# Antibody variants against an arginine-rich site

A surface crowded with arginines poses a particular chemical problem. Each guanidinium group carries a positive charge and donates hydrogen bonds, while its flat face and the carbon chain behind it can rest against nonpolar groups. A binder has to compensate for the water it displaces from all of these. The site examined here, spread over loops and helices, belonged to a DUF2218 domain-containing protein from Pseudomonas, and the binder was an antibody Fv. All structures and binding outcomes were computed, and none was measured in an assay.

Target sequence: MQPSRYDAARSRIQAALAPLECHFTNRDSRGTFAFKAIDPQGVIHFESGRIRTAIYCNPTSLHHLLVAARKKLLAQNIELESWDERLTLEMIGQWEKAAKRTRR

Starting Fv: VH: EVQLVQSGAEVKKPGESLKISCKGSGYTFTTFLIGWVRQMPGKGLEWMGIIFPDDSDTRYSPSFQGQVTISADKSITTAYLQWSSLKASDTAMYYCARFEDDEGVDYWGQGTLVTVSS VL: DIVMTQTPLSSPVTLGQPASISCRSSQSLLDSDGATYLSWLQQRPGQPPRLLIYDATYRFSGVPDRFSGSGAGTDFTLKISRVEAEDVGVYYCMQYLQAPFTFGGGTKVEIK

This is the structural model for those sequences.
Amino acid sequence: MQPSRYDAARSRIQAALAPLECHFTNRDSRGTFAFKAIDPQGVIHFESGRIRTAIYCNPTSLHHLLVAARKKLLAQNIELESWDERLTLEMIGQWEKAAKRTRR
Amino acid sequence: EVQLVQSGAEVKKPGESLKISCKGSGYTFTTFLIGWVRQMPGKGLEWMGIIFPDDSDTRYSPSFQGQVTISADKSITTAYLQWSSLKASDTAMYYCARFEDDEGVDYWGQGTLVTVSS
Amino acid sequence: DIVMTQTPLSSPVTLGQPASISCRSSQSLLDSDGATYLSWLQQRPGQPPRLLIYDATYRFSGVPDRFSGSGAGTDFTLKISRVEAEDVGVYYCMQYLQAPFTFGGGTKVEIK
């Protein structure tokens, strides 16, 4: 069974911010969700705000979001596991198509 | 170019079932939502519900919950609106529209007129 | 549910003159992300609706610049700077902040 883009996005977010535990909101009627990254003591170190379908359905856009989240966490001296997502020509092509859907 | 092409007009009797379709093209179908809107004769627009075709997650306006079924088949880029037992009060124009959380309902189908009379 | 109230119900205008349509929501349409989830739609006679304005003020692709949206919070306006014959139709505001999404009752623009 092939995961949906929504399921895949949540899995990628969790992998990118390990060992923090990500807690996700339910997806709303606009198709958006949010997450918090929490340490074992229950302290919230990152809150994403609402993530739009154009972001999490586009592998490159989601990658950029996760890079930014990791930079913010590392600047706070939060230890994160190694993370390496290589962009493929297919992912870059999909991003270029989705980027024509302007985001504010 | 983005297009939503709906199935043709229907003339039905009360109690009959009906399934109308909305085929999307010119975009990646699974990265957008599809909403359904009713317009009763001479009236305004009413939101019926919305579906995520990629995983079939579906949400209904309260007044339509249990009255219709919204579904999609992403393998043929098509969304559906379905009644198990039509009523005369279901006589209306039905639109599908592509939904994106930034632009809202940005592209619309041409509409499907459903007429239900004895 | 968020109630959307449009005025006027009908707006007869002389060709080349401006038109102004008002829409009020029963609660703020501003979200925490700074966006205002209000659209303006046009429905020409016998045609499906089409998107004119989203996020209260942004013109959708292909919409002429004589259409402009303004307002914030609960009070919104669609203006047509110089009405053309092709602008005849019914205009709807729509909120897409929260489900169920809701429409105003519509404003009919016609040439007098």

Numbering is sequential along each chain and follows no antibody scheme. Binder residues are marked VH or VL, and unmarked residues belong to the target. Each variant was made from, and compared with, the best design up to that point, called the parent sequence.

## The VH loops and neighbouring VL positions

The first variant was VH F32I + VH D55E. VH F32 in CDR-H1 had no stable contact with the target, whereas VH D55 in CDR-H2 lay against S4 and formed a salt bridge with R27. Predicted affinity fell sharply, and the variant was dropped. The complex could not be modelled reliably, so its contacts were unknown. The phenylalanine may have supported the loop, or the longer acid may have fitted poorly, but the two effects were not separated.

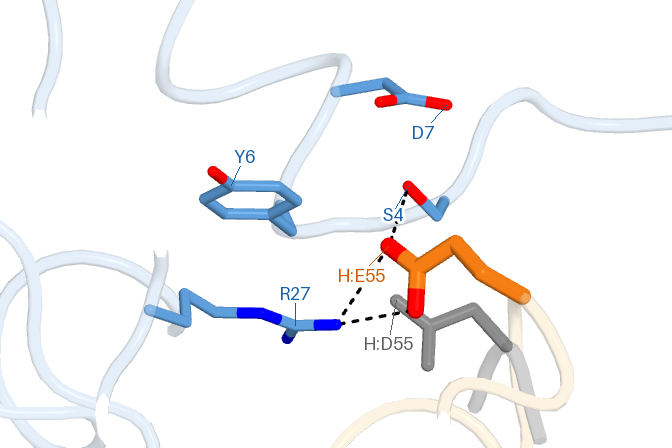
VH D55E is shown with target S4, Y6, D7 and R27, with the old side chain gray, the new one orange and the target residues blue. These views use one predicted model apiece and draw its polar contacts as dashes; only those that persist from model to model count as bonds in the text.

VH F99D + VL D55E altered a CDR-H3 ring that rested on R30 and a CDR-L2 aspartate with no regular target partner. This variant was predicted to bind far more weakly. Neither new residue held a contact with the target, although the backbone of VL Y96 gained a hydrogen bond to R30. Lost aromatic packing was a plausible cause, and placing an acid near the arginine had produced no salt bridge in return.

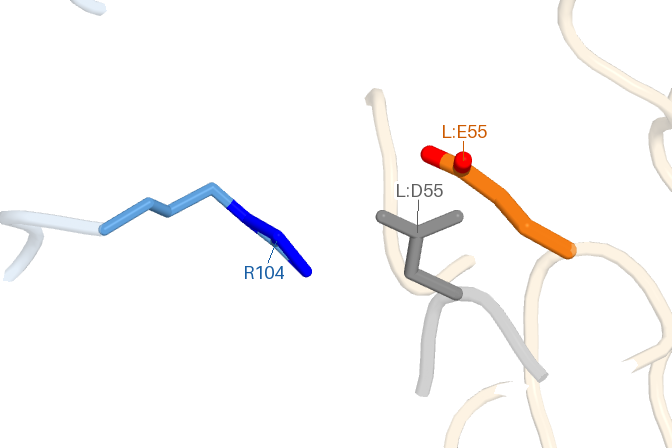
VL D55E is shown with target R104.

VH D102P replaced a CDR-H3 aspartate that formed a salt bridge with R52. Predicted affinity rose, and the variant became the parent sequence. The proline lay against R52, VH D101 gained a salt bridge with R30, and VH L33 met G31. Because proline restricts the backbone, it may have held the loop in a shape that served the neighbouring aspartate better.

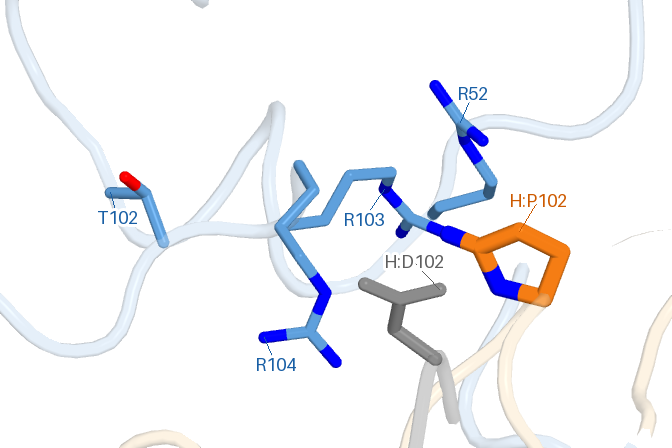
VH D102P is shown with target R52, T102, R103 and R104.

VH V105F + VL A35Y enlarged residues in CDR-H3 and CDR-L1, neither of which had touched the target consistently. The modelled interface improved, and both substitutions were carried forward. VL Y35 packed against R52 as VH P102 drew back from it, while VH F105 made no lasting target contact. An aromatic ring can suit the flat face of an arginine, but an indirect effect of VH F105 could also explain the gain.

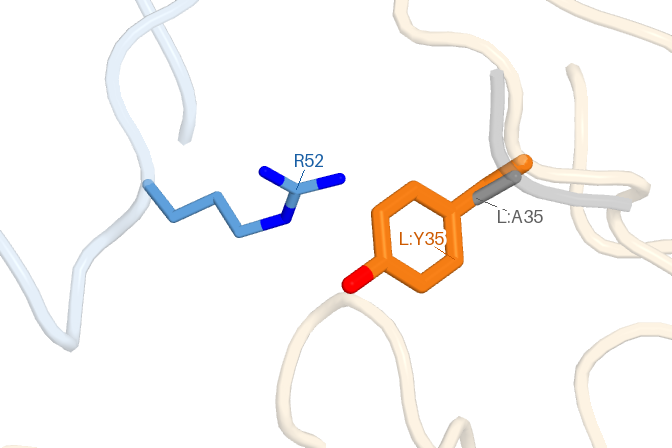
VL A35Y is shown with target R52.

## The periphery of CDR-H1 and CDR-L2

VH G26N added a side chain at a CDR-H1 position outside the contact surface. Predicted affinity was essentially unchanged, and the parent sequence was kept. The asparagine also found no target partner, and the loop apparently accommodated it.

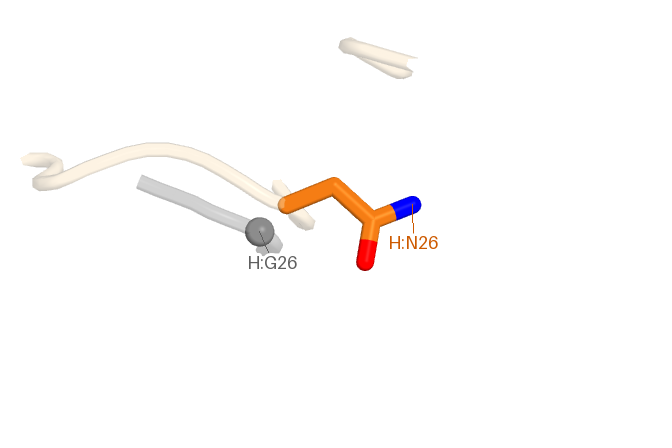
VH G26N is shown, with no target residue near enough to draw.

VL S61G removed the side chain of a CDR-L2 serine that had no persistent target contact. The variant was expected to bind about as well as the parent sequence and was not adopted. Glycine likewise stayed out of the interface, which probably explained the indifference.

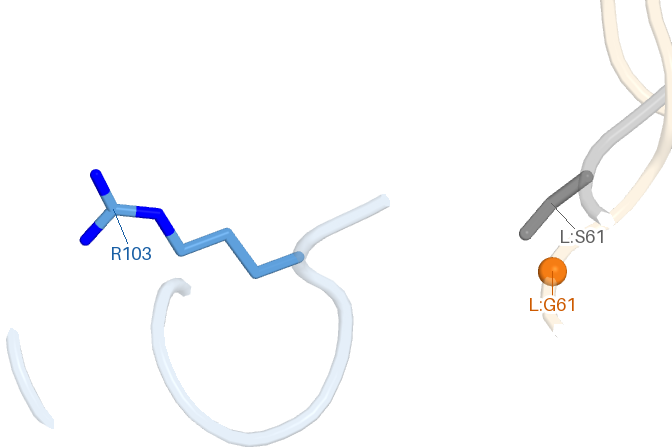
VL S61G is shown with target R103.

## Around R52 and the loop from R27 to R30

In VH R59D + VL Y35V, the original CDR-H2 arginine had hydrogen-bonded to the backbone of R27 and touched S29, while the tyrosine had covered R52. Predicted affinity stayed about level, leaving the parent sequence in place. VH D59 hydrogen-bonded to the backbone and side chain of S29, VL V35 only grazed R52, and VH F52 exchanged contact with R27 for T53. Either both substitutions were tolerated or their effects cancelled.

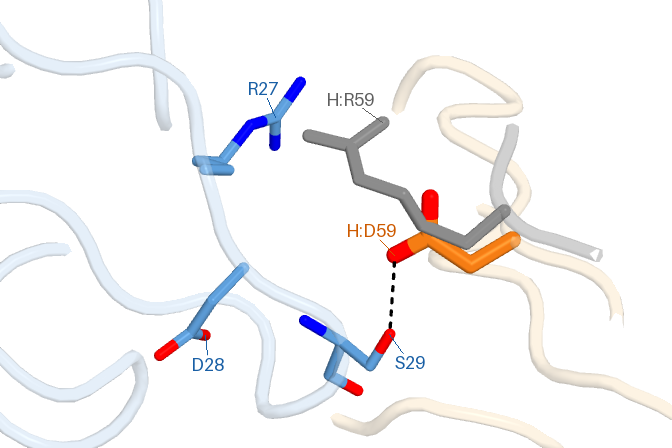
VH R59D is shown with target R27, D28 and S29.

VL Y35W changed only the tyrosine lying against R52. The modelled interface was neither better nor worse, and tyrosine was retained. Despite its size, tryptophan made only marginal contact with R52, suggesting that close packing at this position was dispensable.

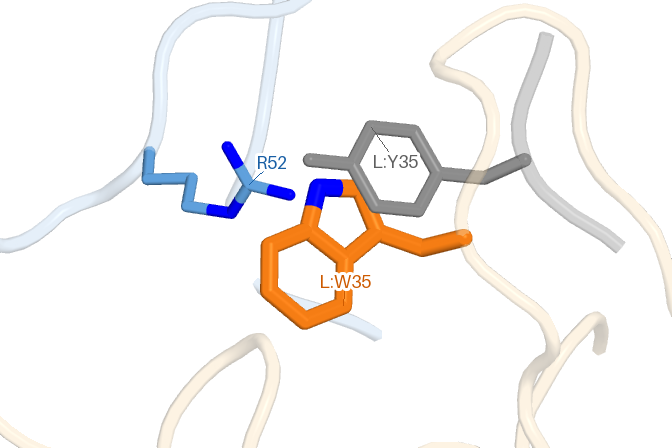
VL Y35W is shown with target R52.

VH F99L exchanged the ring beside R30 for a branched aliphatic side chain. Predicted affinity was lower. Leucine still touched R30, but contacts shifted elsewhere. Packing was lost between VH T31 and R5, VH D54 and S4, and VH D101 and T32, while VH T31 and VH F52 reached T53 and VH L33 reached R30. A flat ring probably suited the guanidinium group and seated the Fv better, consistent with the earlier variant containing VH F99D.

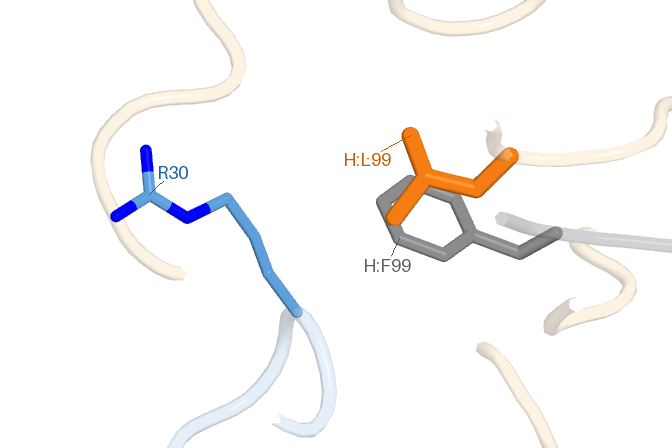
VH F99L is shown with target R30.

## The edge at S4 and R5

VH T30R + VH R59S replaced a CDR-H1 threonine hydrogen-bonded to R5, along with the arginine contacting R27 and S29. The variant was expected to be a weaker binder. VH R30 lay against R5, bringing like charges together, and VH S59 hydrogen-bonded to S29. Among other shifts, VH D54 lost its packing against S4. Repulsion was a likely contributor, although neither substitution was examined alone.

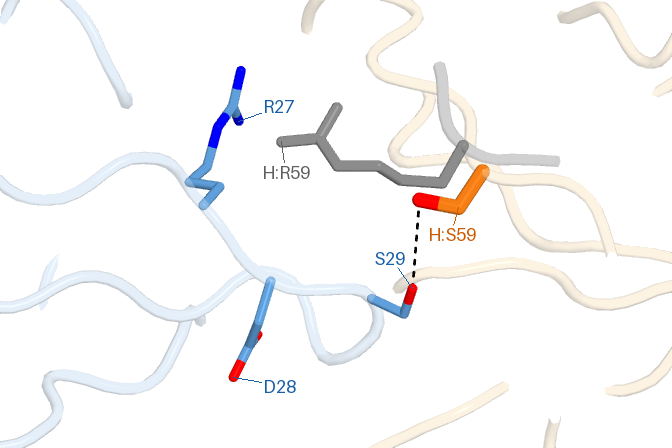
VH R59S is shown with target R27, D28 and S29.

VH D54L substituted a CDR-H2 aspartate that nestled against S4 and R5 and hydrogen-bonded to the R5 backbone. Predicted affinity fell steeply, and no trustworthy bound arrangement emerged. Leucine has a similar branched shape but no hydrogen-bond acceptor or charge on its side chain, so this position probably depended on the carboxylate.

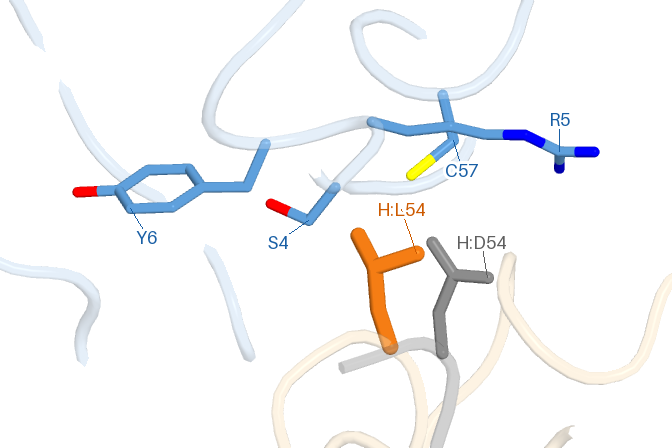
VH D54L is shown with target S4, R5, Y6 and C57.

## CDR-H3 and the VL loops

VH E100Q + VL Y96S altered a CDR-H3 glutamate paired with R104 and a CDR-L3 tyrosine whose backbone hydrogen-bonded to R30. Predicted affinity hardly moved, and the parent sequence stood. VH Q100 had no stable partner, VL S96 merely brushed R30, and VH D101 lost its salt bridge with R52. New contacts with R30 from VH L33 and VL Y37 may have compensated, or the lost interactions may have contributed little.

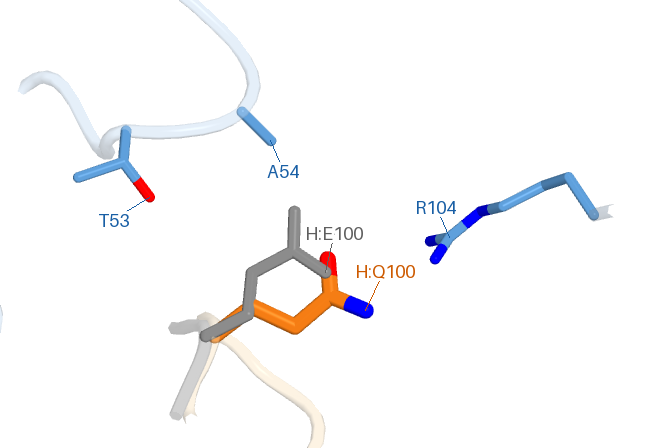
VH E100Q is shown with target T53, A54 and R104.

VH P102E + VL Y35F changed two neighbours of R52, the proline that skimmed it and the tyrosine that packed against it. The modelled interface deteriorated. This occurred even though VH E102 formed a salt bridge with R103 and VL F35 touched both R52 and R103, so the contacts did not explain the result. Loss of proline's backbone constraint would fit its earlier advantage over aspartate, though an effect of VL Y35F was not excluded.

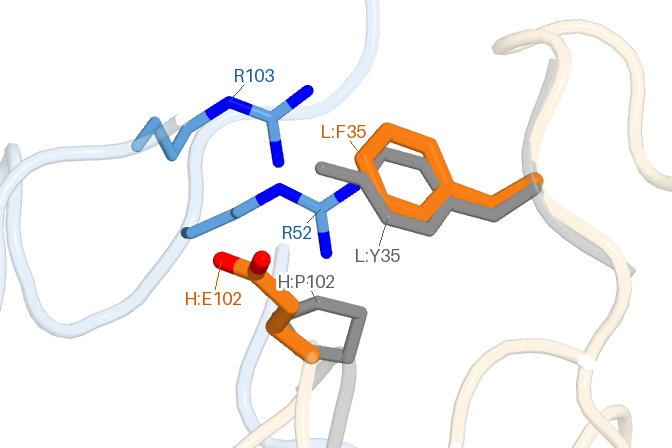
VH P102E + VL Y35F is shown with target R52 and R103.

VL Y96E + VL L97Y replaced adjacent CDR-L3 residues that both hydrogen-bonded to R30 through their backbones. The variant was predicted to bind about as tightly and was not carried forward. Both positions kept these bonds, while changes elsewhere included a new salt bridge between VH D54 and R5. Reliance on the main chain probably made the side chains easier to exchange.

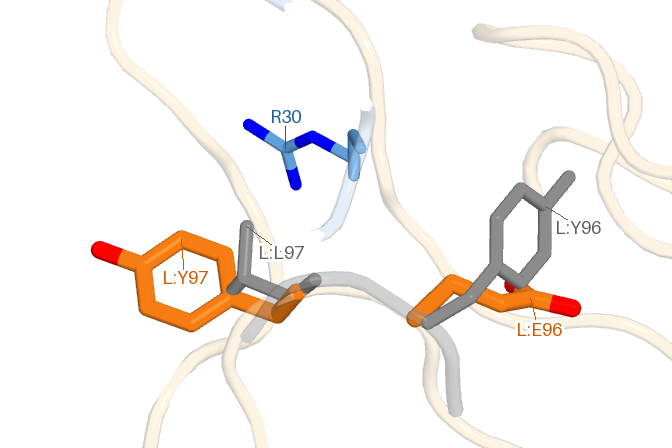
VL Y96E + VL L97Y is shown with target R30.

## CDR-H2 opposite R27

VH F52E + VH R59D placed acids where a phenylalanine had packed against R27 and C57 and an arginine had contacted R27 and S29. Predicted affinity was far lower. VH E52 formed a salt bridge with R27 and a hydrogen bond with Y56, and VH D59 bonded to S29. However, VH T31 lost contact with C57, VH D101 with T32, and VL D31 lost its salt bridge with R50. Since VH R59D had been tolerated in another pairing, replacing the ring with a charge was the likelier cause.

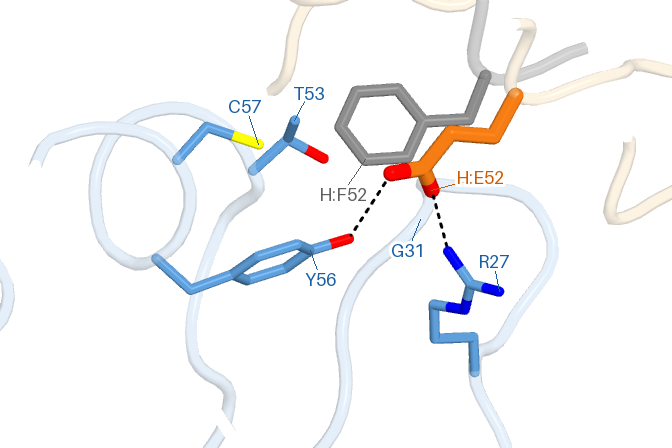
VH F52E is shown with target R27, G31, T53, Y56 and C57.

## The whole interface

The best design carried VH D102P + VH V105F + VL A35Y. It was predicted to bind far more tightly than the starting Fv, and its interface was modelled with confidence.

Final Fv: VH: EVQLVQSGAEVKKPGESLKISCKGSGYTFTTFLIGWVRQMPGKGLEWMGIIFPDDSDTRYSPSFQGQVTISADKSITTAYLQWSSLKASDTAMYYCARFEDPEGFDYWGQGTLVTVSS VL: DIVMTQTPLSSPVTLGQPASISCRSSQSLLDSDGYTYLSWLQQRPGQPPRLLIYDATYRFSGVPDRFSGSGAGTDFTLKISRVEAEDVGVYYCMQYLQAPFTFGGGTKVEIK

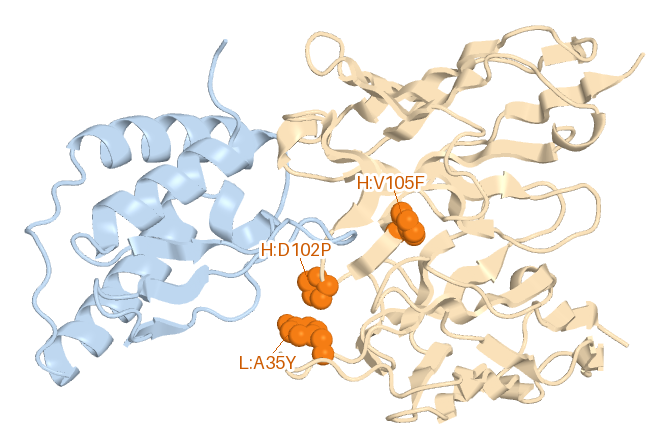
The final complex is shown with the target pale blue, the binder pale orange and the side chains that differ from the start as orange spheres.

The predictions favored a binder that met the target's arginines with both carboxylates and aromatic rings. VH D55 and VH D57 paired with R27, while VH D101, VL D31 and VL D33 served the cluster of R30, R50 and R52. Single substitutions supported aspartate at VH 54 beside the R5 backbone, phenylalanine at VH 99 against R30, and proline at VH 102. Paired substitutions gave less direct support for a ring at VH 52, a small polar residue at VH 30, and the combination of VH F105 with VL Y35.

The peripheral positions VH 26 and VL 61 tolerated change, as did the side chains at VL 96 and VL 97. The predictions argued against replacing the central rings with acids, making VH 54 hydrophobic, placing a positive charge beside R5, or giving up the CDR-H3 proline for a salt bridge. Even on this strongly basic site, added negative charge did not by itself raise predicted affinity.